Nanobody variants against the cell shape protein CcmA

The surface in question lies on CcmA, a cell shape determination protein from Chitinophagaceae. It spans several β-strands, their neighbouring loops and a stretch near the end of the chain, and it mixes charged side chains with aromatic and aliphatic ones.

The target sequence, which may be one domain of the protein: MFKFKLKGSENQSPAISTSFIGAGAVFTGNLECQGDIRIDGTIKGNVRCMSKIVLGPEGVIEGDVFTREADIMGRVDGRVWTNELLYMRNNATVNGDILASKLMIDPTASFNGQCKMGANIVDLNTGNLSLALNG

The starting binder, a nanobody of 121 residues: QVQLQESGGGLVQPGGSLRLSCAASGFTFSNLIMYWVRQAPEKGLEWVSVISDNGDWTYYADSVKGRFTVSRDNAKNTLYLQMNSLKPEDAAQYYCAKESTASGFFGDVVRGQGTQVTVSS

Here is the predicted structure of the unmutated complex.
């Protein structure tokens, strides 16, 4: 008799669902979400996410982004503030200032603004970066 | 007009704690990102902490991370900095600052007169 039991048998909270804003949608207003969100449409307003934002290649945010982690393939016109990783992938564009603990930028991405980093900025995809704190 | 008034500085021994306050008036406090900055003798201004308009996102300089906590009370138009485990290198004039109308996180900021923190053994 075989028993299969998943790790994490204690039920603390339900898993937070991933939210989705589809291509061609235009949303005006501020978004707040607890779980991951994928954005392929246009947001006119601020986005505050307690988990991860993925902005697809055609996604646009006209406003400020506050999130734990961000994977940006589209365009942000505003400030981007991450507590953990900010990854600007492919042809991502950020027009505004960045505050991030860890920053990765693909060579094809465009960043127009100023950047302030935390102590332990690590490039997770391209190897080692110098630590921000030379202490 | 715009006023930022820092208080709560003083003399403290290494390892001690202080809580700074900043009373704000003359602008809509709840709409703005707020900053704590400091300046030690013969040094430029150094960013200490940043807090979002509703307080749900914070950022700390590495030198203070884990020891300092920024918070705000938008109903009282007041910004706070709780400083624990103070070190001699934390001695400085501390200023609260608001974002300028012209800039993002790193543009010119409007600051108060400051409050002195002295850490001595």
């Amino acid at each position: 008799m075989f028993k299969f039991k998943l790790k994490g048998s204690e039920n603390q909270s339900p898993a937070i669902s991933t939210s989705f804003i589809g291509a061609g949608a235009v949303f005006t207003g501020n978004l707040e979400c607890q779980g991951d969100i994928r954005i392929d449409g246009t947001i006119k307003g601020n986005v505050r996410c307690m988990s991860k934002i993925v902005l697809g290649p055609e996604g646009v945010i006209e406003g400020d982004v506050f999130t734990r982690e961000a994977d940006i393939m589209g365009r942000v016109d505003g400030r981007v503030w991450t507590n953990e990783l900010l990854y600007m992938r492919n042809n991502a564009t950020v027009n505004g200032d960045i505050l991030a603990s860890k920053l990765m930028i693909d060579p094809t991405a465009s960043f127009n603004g100023q950047c302030k980093m935390g102590a332990n900025i690590v490039d997770l995809n391209t190897g080692n970066l110098s630590l921000a704190l030379n202490g | 007009q715009v006023q930022l008034q820092e208080s709560g500085g003083g003399l403290v021994q290494p390892g001690g704690s202080l809580r700074l306050s900043c009373a704000a008036s003359g602008f809509t406090f709840s709409n703005l990102i707020m900053y704590w900055v400091r300046q030690a003798p013969e040094k430029g201004l150094e960013w200490v902490s940043v807090i979002s308009d509703n307080g749900d996102w914070t950022y700390y300089a590495d030198s203070v991370k884990g020891r300092f906590t920024v918070s705000r009370d938008n109903a009282k138009n007041t910004l706070y900095l709780q400083m624990n485990s103070l070190k001699p290198e934390d001695a400085a004039q501390y200023y609260c600052a608001k974002e300028s109308t012209a800039s993002g996180f790193f543009g010119d900021v409007v600051r108060g007169q400051g409050t002195q923190v002295t850490v001595s053994s």

All structures and binding outcomes here are computed, not measured. Residues are numbered sequentially along each chain, not by an antibody scheme. Each candidate is made from the best design so far, called the template, and compared with it.

Q: The starting design has no reliable pose on the target, so its contacts are unknown. Does I33→K, in the binder's CDR1, weaken predicted binding?

A: Yes, it does. The candidate cannot be placed reliably either, so we can only infer that a hydrophobic side chain suits this position better than a charged one.

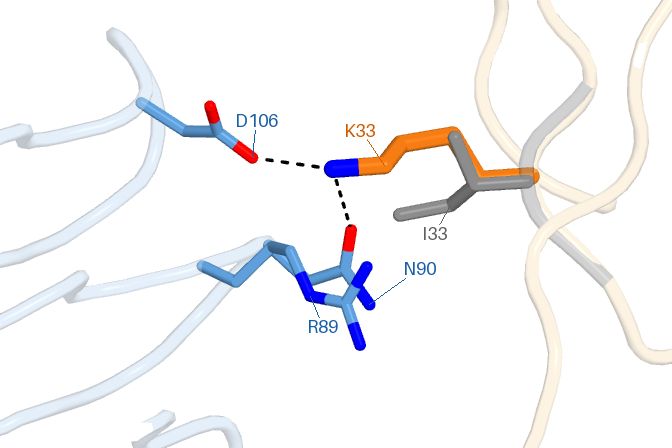
I33→K is overlaid near target R89, N90 and D106, with the old side chain gray, the new one orange and target residues blue. Each close-up shows one of several predicted models, with close polar atoms joined by dashes; the text follows the consensus of the predictions, so the two can differ.

Q: Could you tell me whether A102→P, which stiffens the CDR3 backbone, loses or gains affinity relative to the template?

A: Neither gain nor loss is predicted. The pose remains uncertain, and alanine stays.

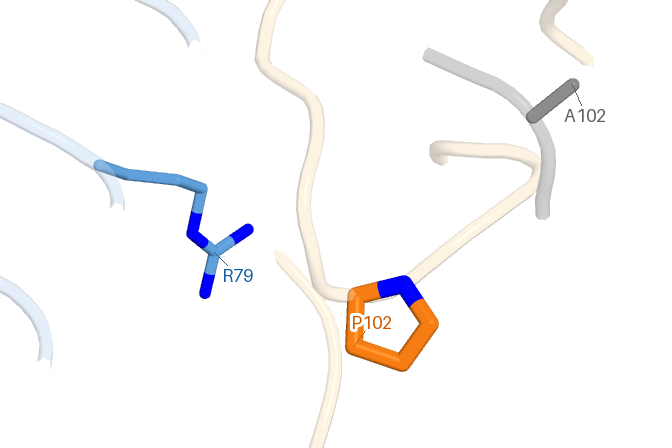
A102→P is overlaid near target R79.

Q: Briefly, what does S52→G, which removes a small polar side chain from CDR2, do to binding?

A: It is predicted to impair it. No dependable contacts explain this, though glycine may leave the loop too flexible.

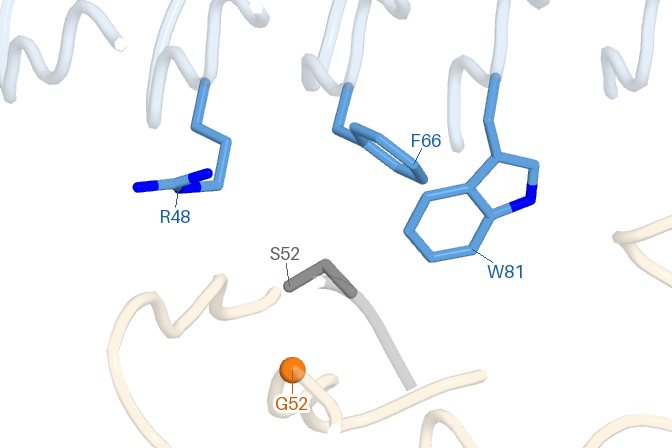
S52→G is shown with target R48, F66 and W81.

Q: Is S52→N, a larger polar residue in the same place, likely to harm binding?

A: Yes, it is predicted to be harmful, again without a trustworthy pose. Since smaller and larger residues both fall short, serine's size may matter.

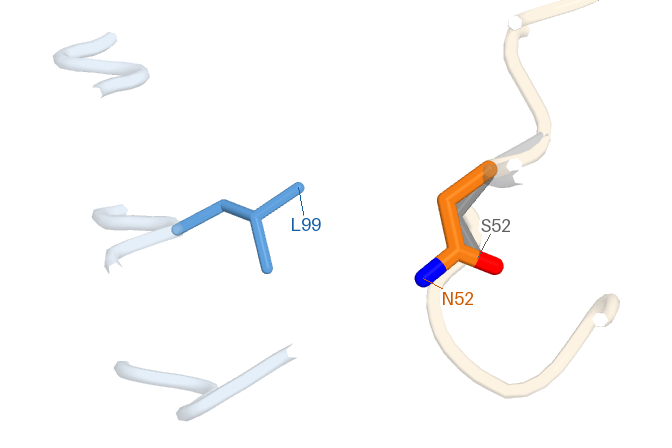
S52→N is overlaid near target L99.

Q: F106→Y adds a hydroxyl to a CDR3 ring. If built, would this candidate beat the template?

A: Probably not; it is expected to fall short. Its placement is too uncertain to say why.

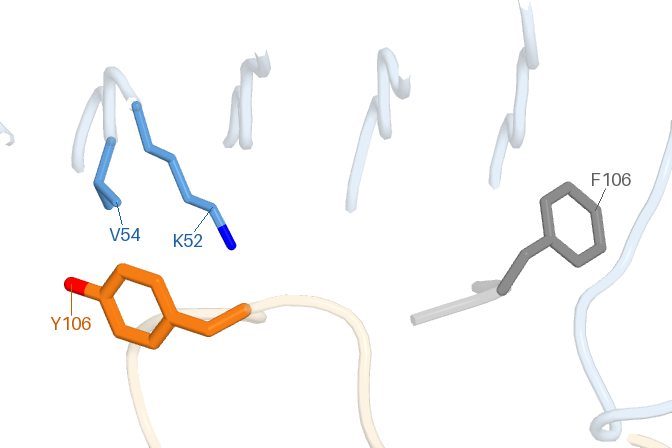
F106→Y is overlaid near target K52 and V54.

Q: In CDR3, E99→R reverses a charge and F105→Y adds a hydroxyl. Do they together weaken binding?

A: Yes, in the prediction they do. With no settled pose and neither substitution tried alone, we cannot divide the blame.

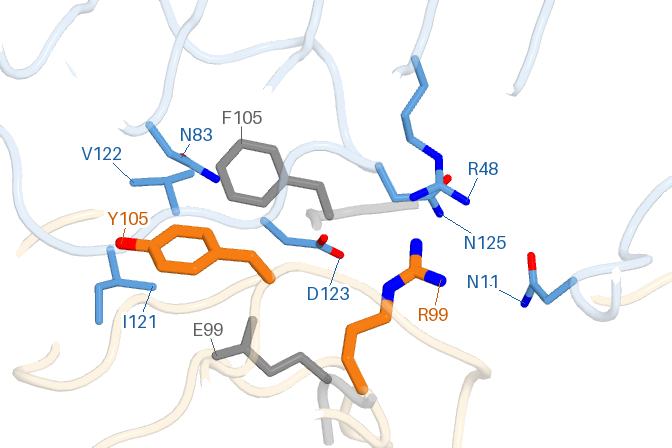
E99→R and F105→Y are overlaid among target residues including R48, N83, I121 and D123.

Q: Can anyone tell me whether N54→R, which puts a long, positive side chain in CDR2, loses or gains affinity?

A: It gains predicted affinity, and the binder now takes a credible pose. R54 forms a salt bridge with target E32 and lies against target R48. The salt bridge plausibly outweighs repulsion between the arginines, whose flat ends can stack despite their like charge. This candidate becomes the template.

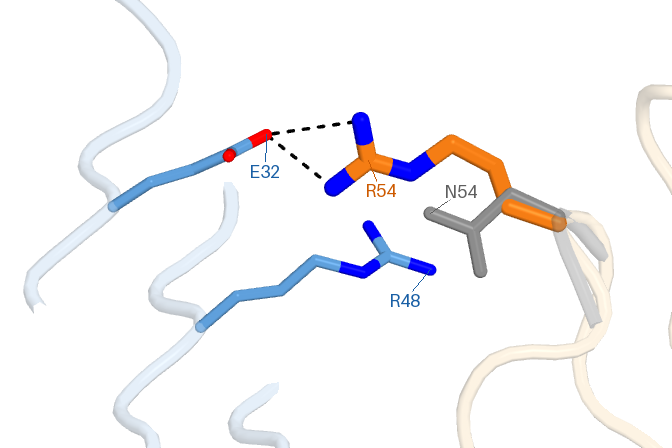
N54→R is overlaid near target E32 and R48.

Q: In this template, A102 of CDR3 makes no consistent contact with the target. In brief, A102→P and binding?

A: No predicted effect, as before. The pose shifts, proline grazes target R79, and the backbone of binder G104 gains a hydrogen bond to that arginine. None of this yields an advantage, so alanine stays.

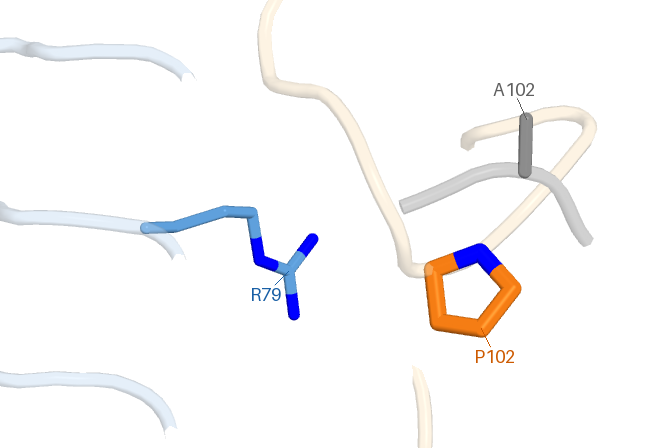
A102→P is overlaid beside target R79.

Q: D108 in CDR3 only brushes target N125. Is D108→N, which removes its charge, likely to be harmful?

A: No, it is predicted to be neutral. N108 finds no lasting partner, the pose moves, and binder F106 loses a backbone hydrogen bond to target D97. The charge seems to matter little here, and the template is unchanged.

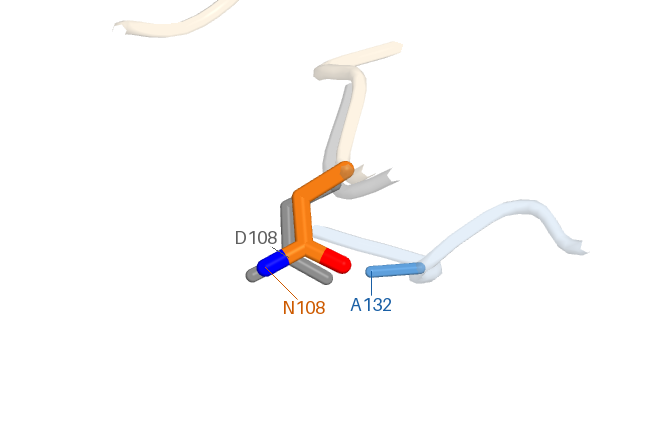
D108→N is overlaid near target A132.

Q: S103 in CDR3 lightly touches target R79 and D97. Supposing S103→Q were built, would it bind better than the template?

A: Probably not; they are predicted to be even. Glutamine only skims target R79, so its extra length apparently finds nothing useful. Serine stays.

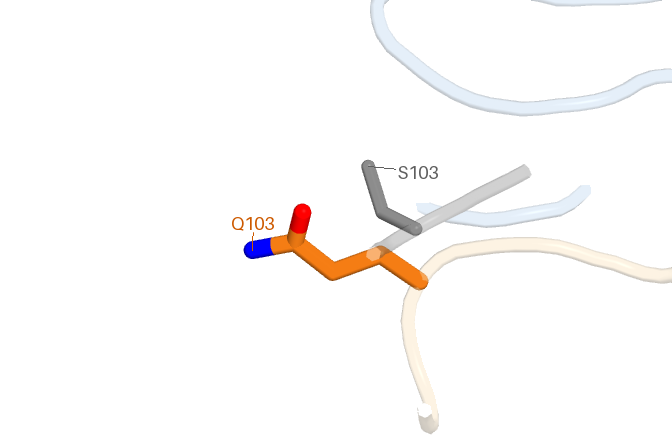
S103→Q is shown with no target residue close enough to draw.

Q: D56 in CDR2 forms a salt bridge with target R48. Does D56→Y weaken binding?

A: No, predicted binding looks unaffected. Tyrosine gives up the salt bridge and rests on target M50. Binder Y59 also loses its packing against target W81, and binder F106 its backbone hydrogen bond to target D97. The new hydrophobic contact may offset these losses, but the substitution is not kept.

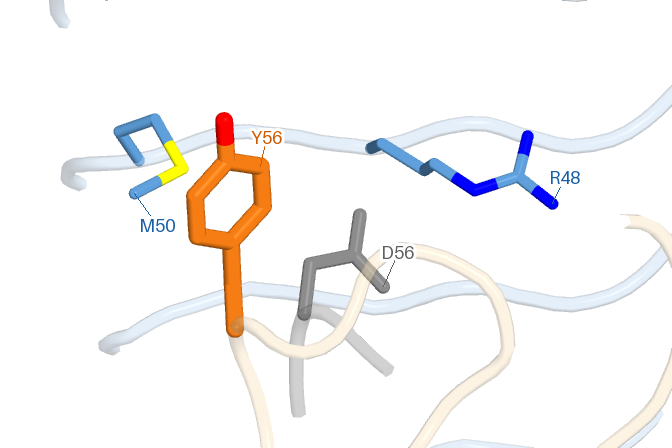
D56→Y is shown with target R48 and M50.

Q: W57 in CDR2 lies against target M50, F66, T67 and W81 and hydrogen-bonds to the T67 backbone, while V109 in CDR3 touches target L124. Would you tell me whether W57→F with V109→L loses or gains affinity?

A: The pair gains predicted affinity, and both enter the template. In a shifted pose, F57 lacks tryptophan's hydrogen bond but keeps its packing partners and adds target N83. L109 makes a backbone hydrogen bond to target N128, and binder G104 makes one to target R79, while binder F106 loses its contacts with target D97 and Q114. The binder may simply sit better overall, but neither substitution can take the credit alone.

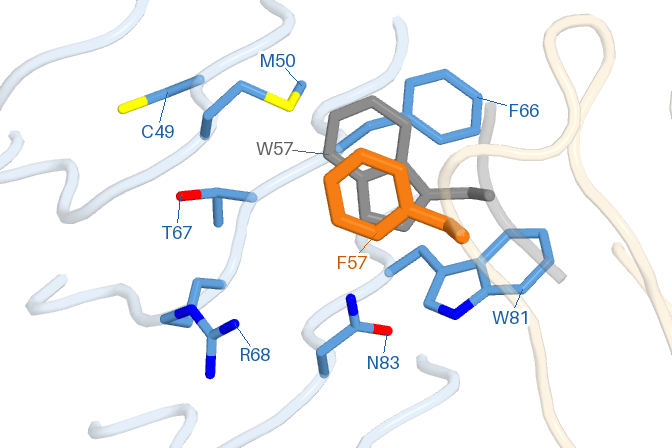
W57→F is shown among target residues including M50, F66, T67, W81 and N83.

Q: Binder F57 now contacts target M50, F66, T67, W81 and N83. Briefly, F57→L and binding?

A: It impairs predicted binding. The pose shifts, and leucine keeps target F66, W81 and N83 but loses M50 and T67. Being hydrophobic seems insufficient: a broad aromatic ring probably spans this patch better.

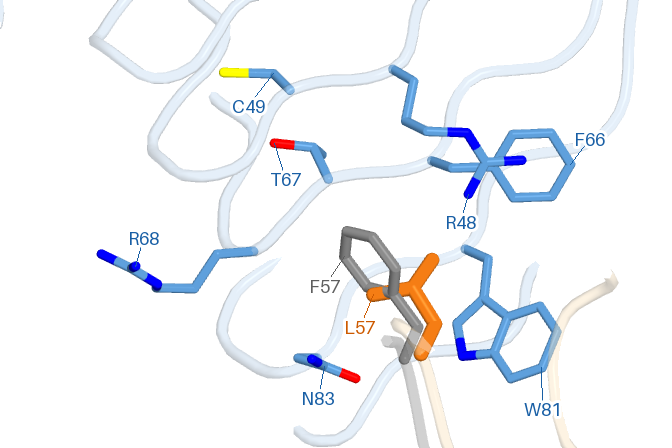
F57→L is shown among target residues including F66, T67, W81 and N83.

Q: G104 in CDR3 hydrogen-bonds through its backbone to target R79. Is G104→D likely to harm binding?

A: No, the prediction is neutral. The hydrogen bond survives, though aspartate sits near the like charge of target D97. Elsewhere, binder L4 and L45 gain packing against target A132 and L129 respectively, and binder L109 pairs backbone to backbone with target N128. Gains and repulsion may cancel, and glycine stays.

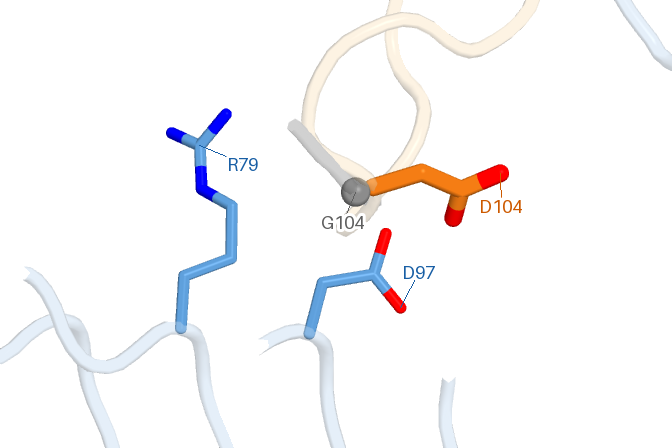
G104→D is shown with target R79 and D97.

Q: S52 in CDR2 rests against target W81 in this template. If S52→R were built, would it come out ahead?

A: Probably not; it is predicted to fall far short, and it has no reliable pose. Arginine is probably too large for the space beside target W81. Together with the glycine and asparagine results, this suggests a snug site that suits serine.

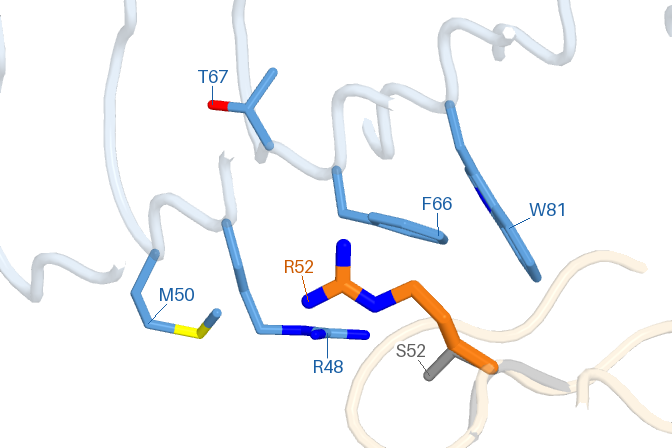
S52→R is laid onto the template's pose near target R48, M50, F66, T67 and W81.

Q: G107 in CDR3 has no regular partner on the target. Does G107→A weaken binding?

A: No, it strengthens predicted binding and joins the template. Alanine has no regular partner either, but binder L4 meets target A132, binder L45 meets target L129, and binder L109 pairs with the backbone of target N128. The same contacts appear with G104→D without benefit, so they are not the whole explanation. Alanine may help by limiting the loop's flexibility.

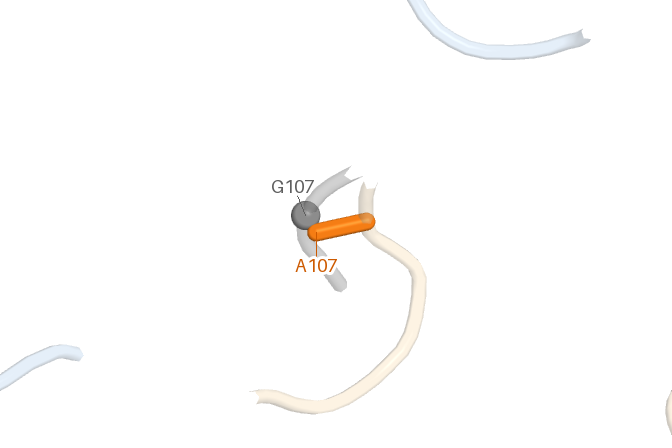
G107→A is shown with no target residue near enough to draw.

Q: F106 in CDR3 now leans on target K116 and I121. Could you tell me whether F106→Y loses or gains affinity in this setting?

A: It loses predicted affinity, as it does in the starting design. Tyrosine leaves target I121, lies against D97, Q114, C115 and K116, and hydrogen-bonds to the I98 backbone. Meanwhile binder V37 loses target L124, binder S52 loses target F66, and binder Y59 loses its hydrogen bond to the backbone of target A100. Accommodating the hydroxyl seems to cost more than its new bond returns.

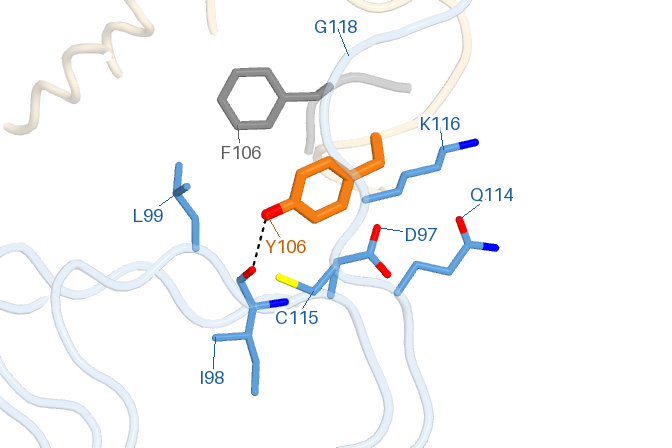
F106→Y is overlaid among target residues including D97, I98, Q114, C115 and K116.

Q: Return to binder G104, with its backbone bond to target R79. In short, G104→Y and binding?

A: It greatly impairs predicted binding. The backbone bond persists and the ring lies against target D97, but binder F105 loses contact with target V80. Since aspartate is tolerated here, the likely trouble is bulk that disturbs the neighbouring residue, although so small a contact change hardly explains so large a drop.

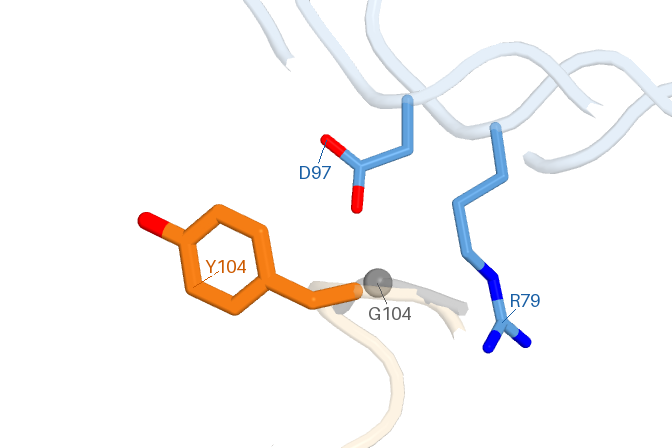
G104→Y is shown with target R79 and D97.

The best design of the series carries N54→R, W57→F, G107→A and V109→L. Its predicted binding is far better than that of the start, and its interface is modelled with moderate confidence.

Its sequence: QVQLQESGGGLVQPGGSLRLSCAASGFTFSNLIMYWVRQAPEKGLEWVSVISDRGDFTYYADSVKGRFTVSRDNAKNTLYLQMNSLKPEDAAQYYCAKESTASGFFADLVRGQGTQVTVSS

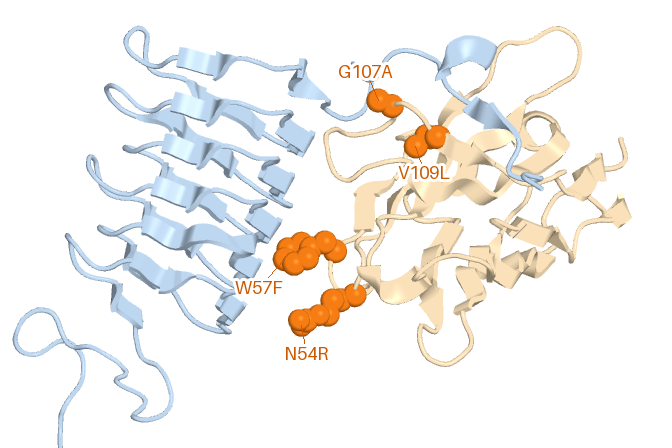
The whole final complex is shown with the target pale blue, the binder pale orange and the side chains that differ from the start as orange spheres.

What, then, does this target want? The predictions favor close packing around target W81, supplied by binder I33, V50, S52, F57, Y59 and F105, with a small serine at 52 and an aromatic ring at 57. Around that patch they favor complementary charges: binder R54 with target E32, binder D53 and D56 with target R48, and binder E99 with target R79. Of these, arginine at 54 has the clearest support, while position 56 also accepts tyrosine.

In CDR3 they favor a modest residue at 104, phenylalanine at 106 and alanine over glycine at 107. Further along, binder L109 and R111 pair their backbones with target N128, S130 and A132, while the binder's framework residues L4, V37, L45 and W47 add hydrophobic contacts with the target's final stretch. The substitutions tried at binder positions 102, 103 and 108 make little difference.

The predictions advise against giving the binder lysine at 33, glycine or larger residues in place of serine at 52, leucine at 57, tyrosine at 104 or 106, or E99→R together with F105→Y. Above all, they disfavor bulk at 52 and 104.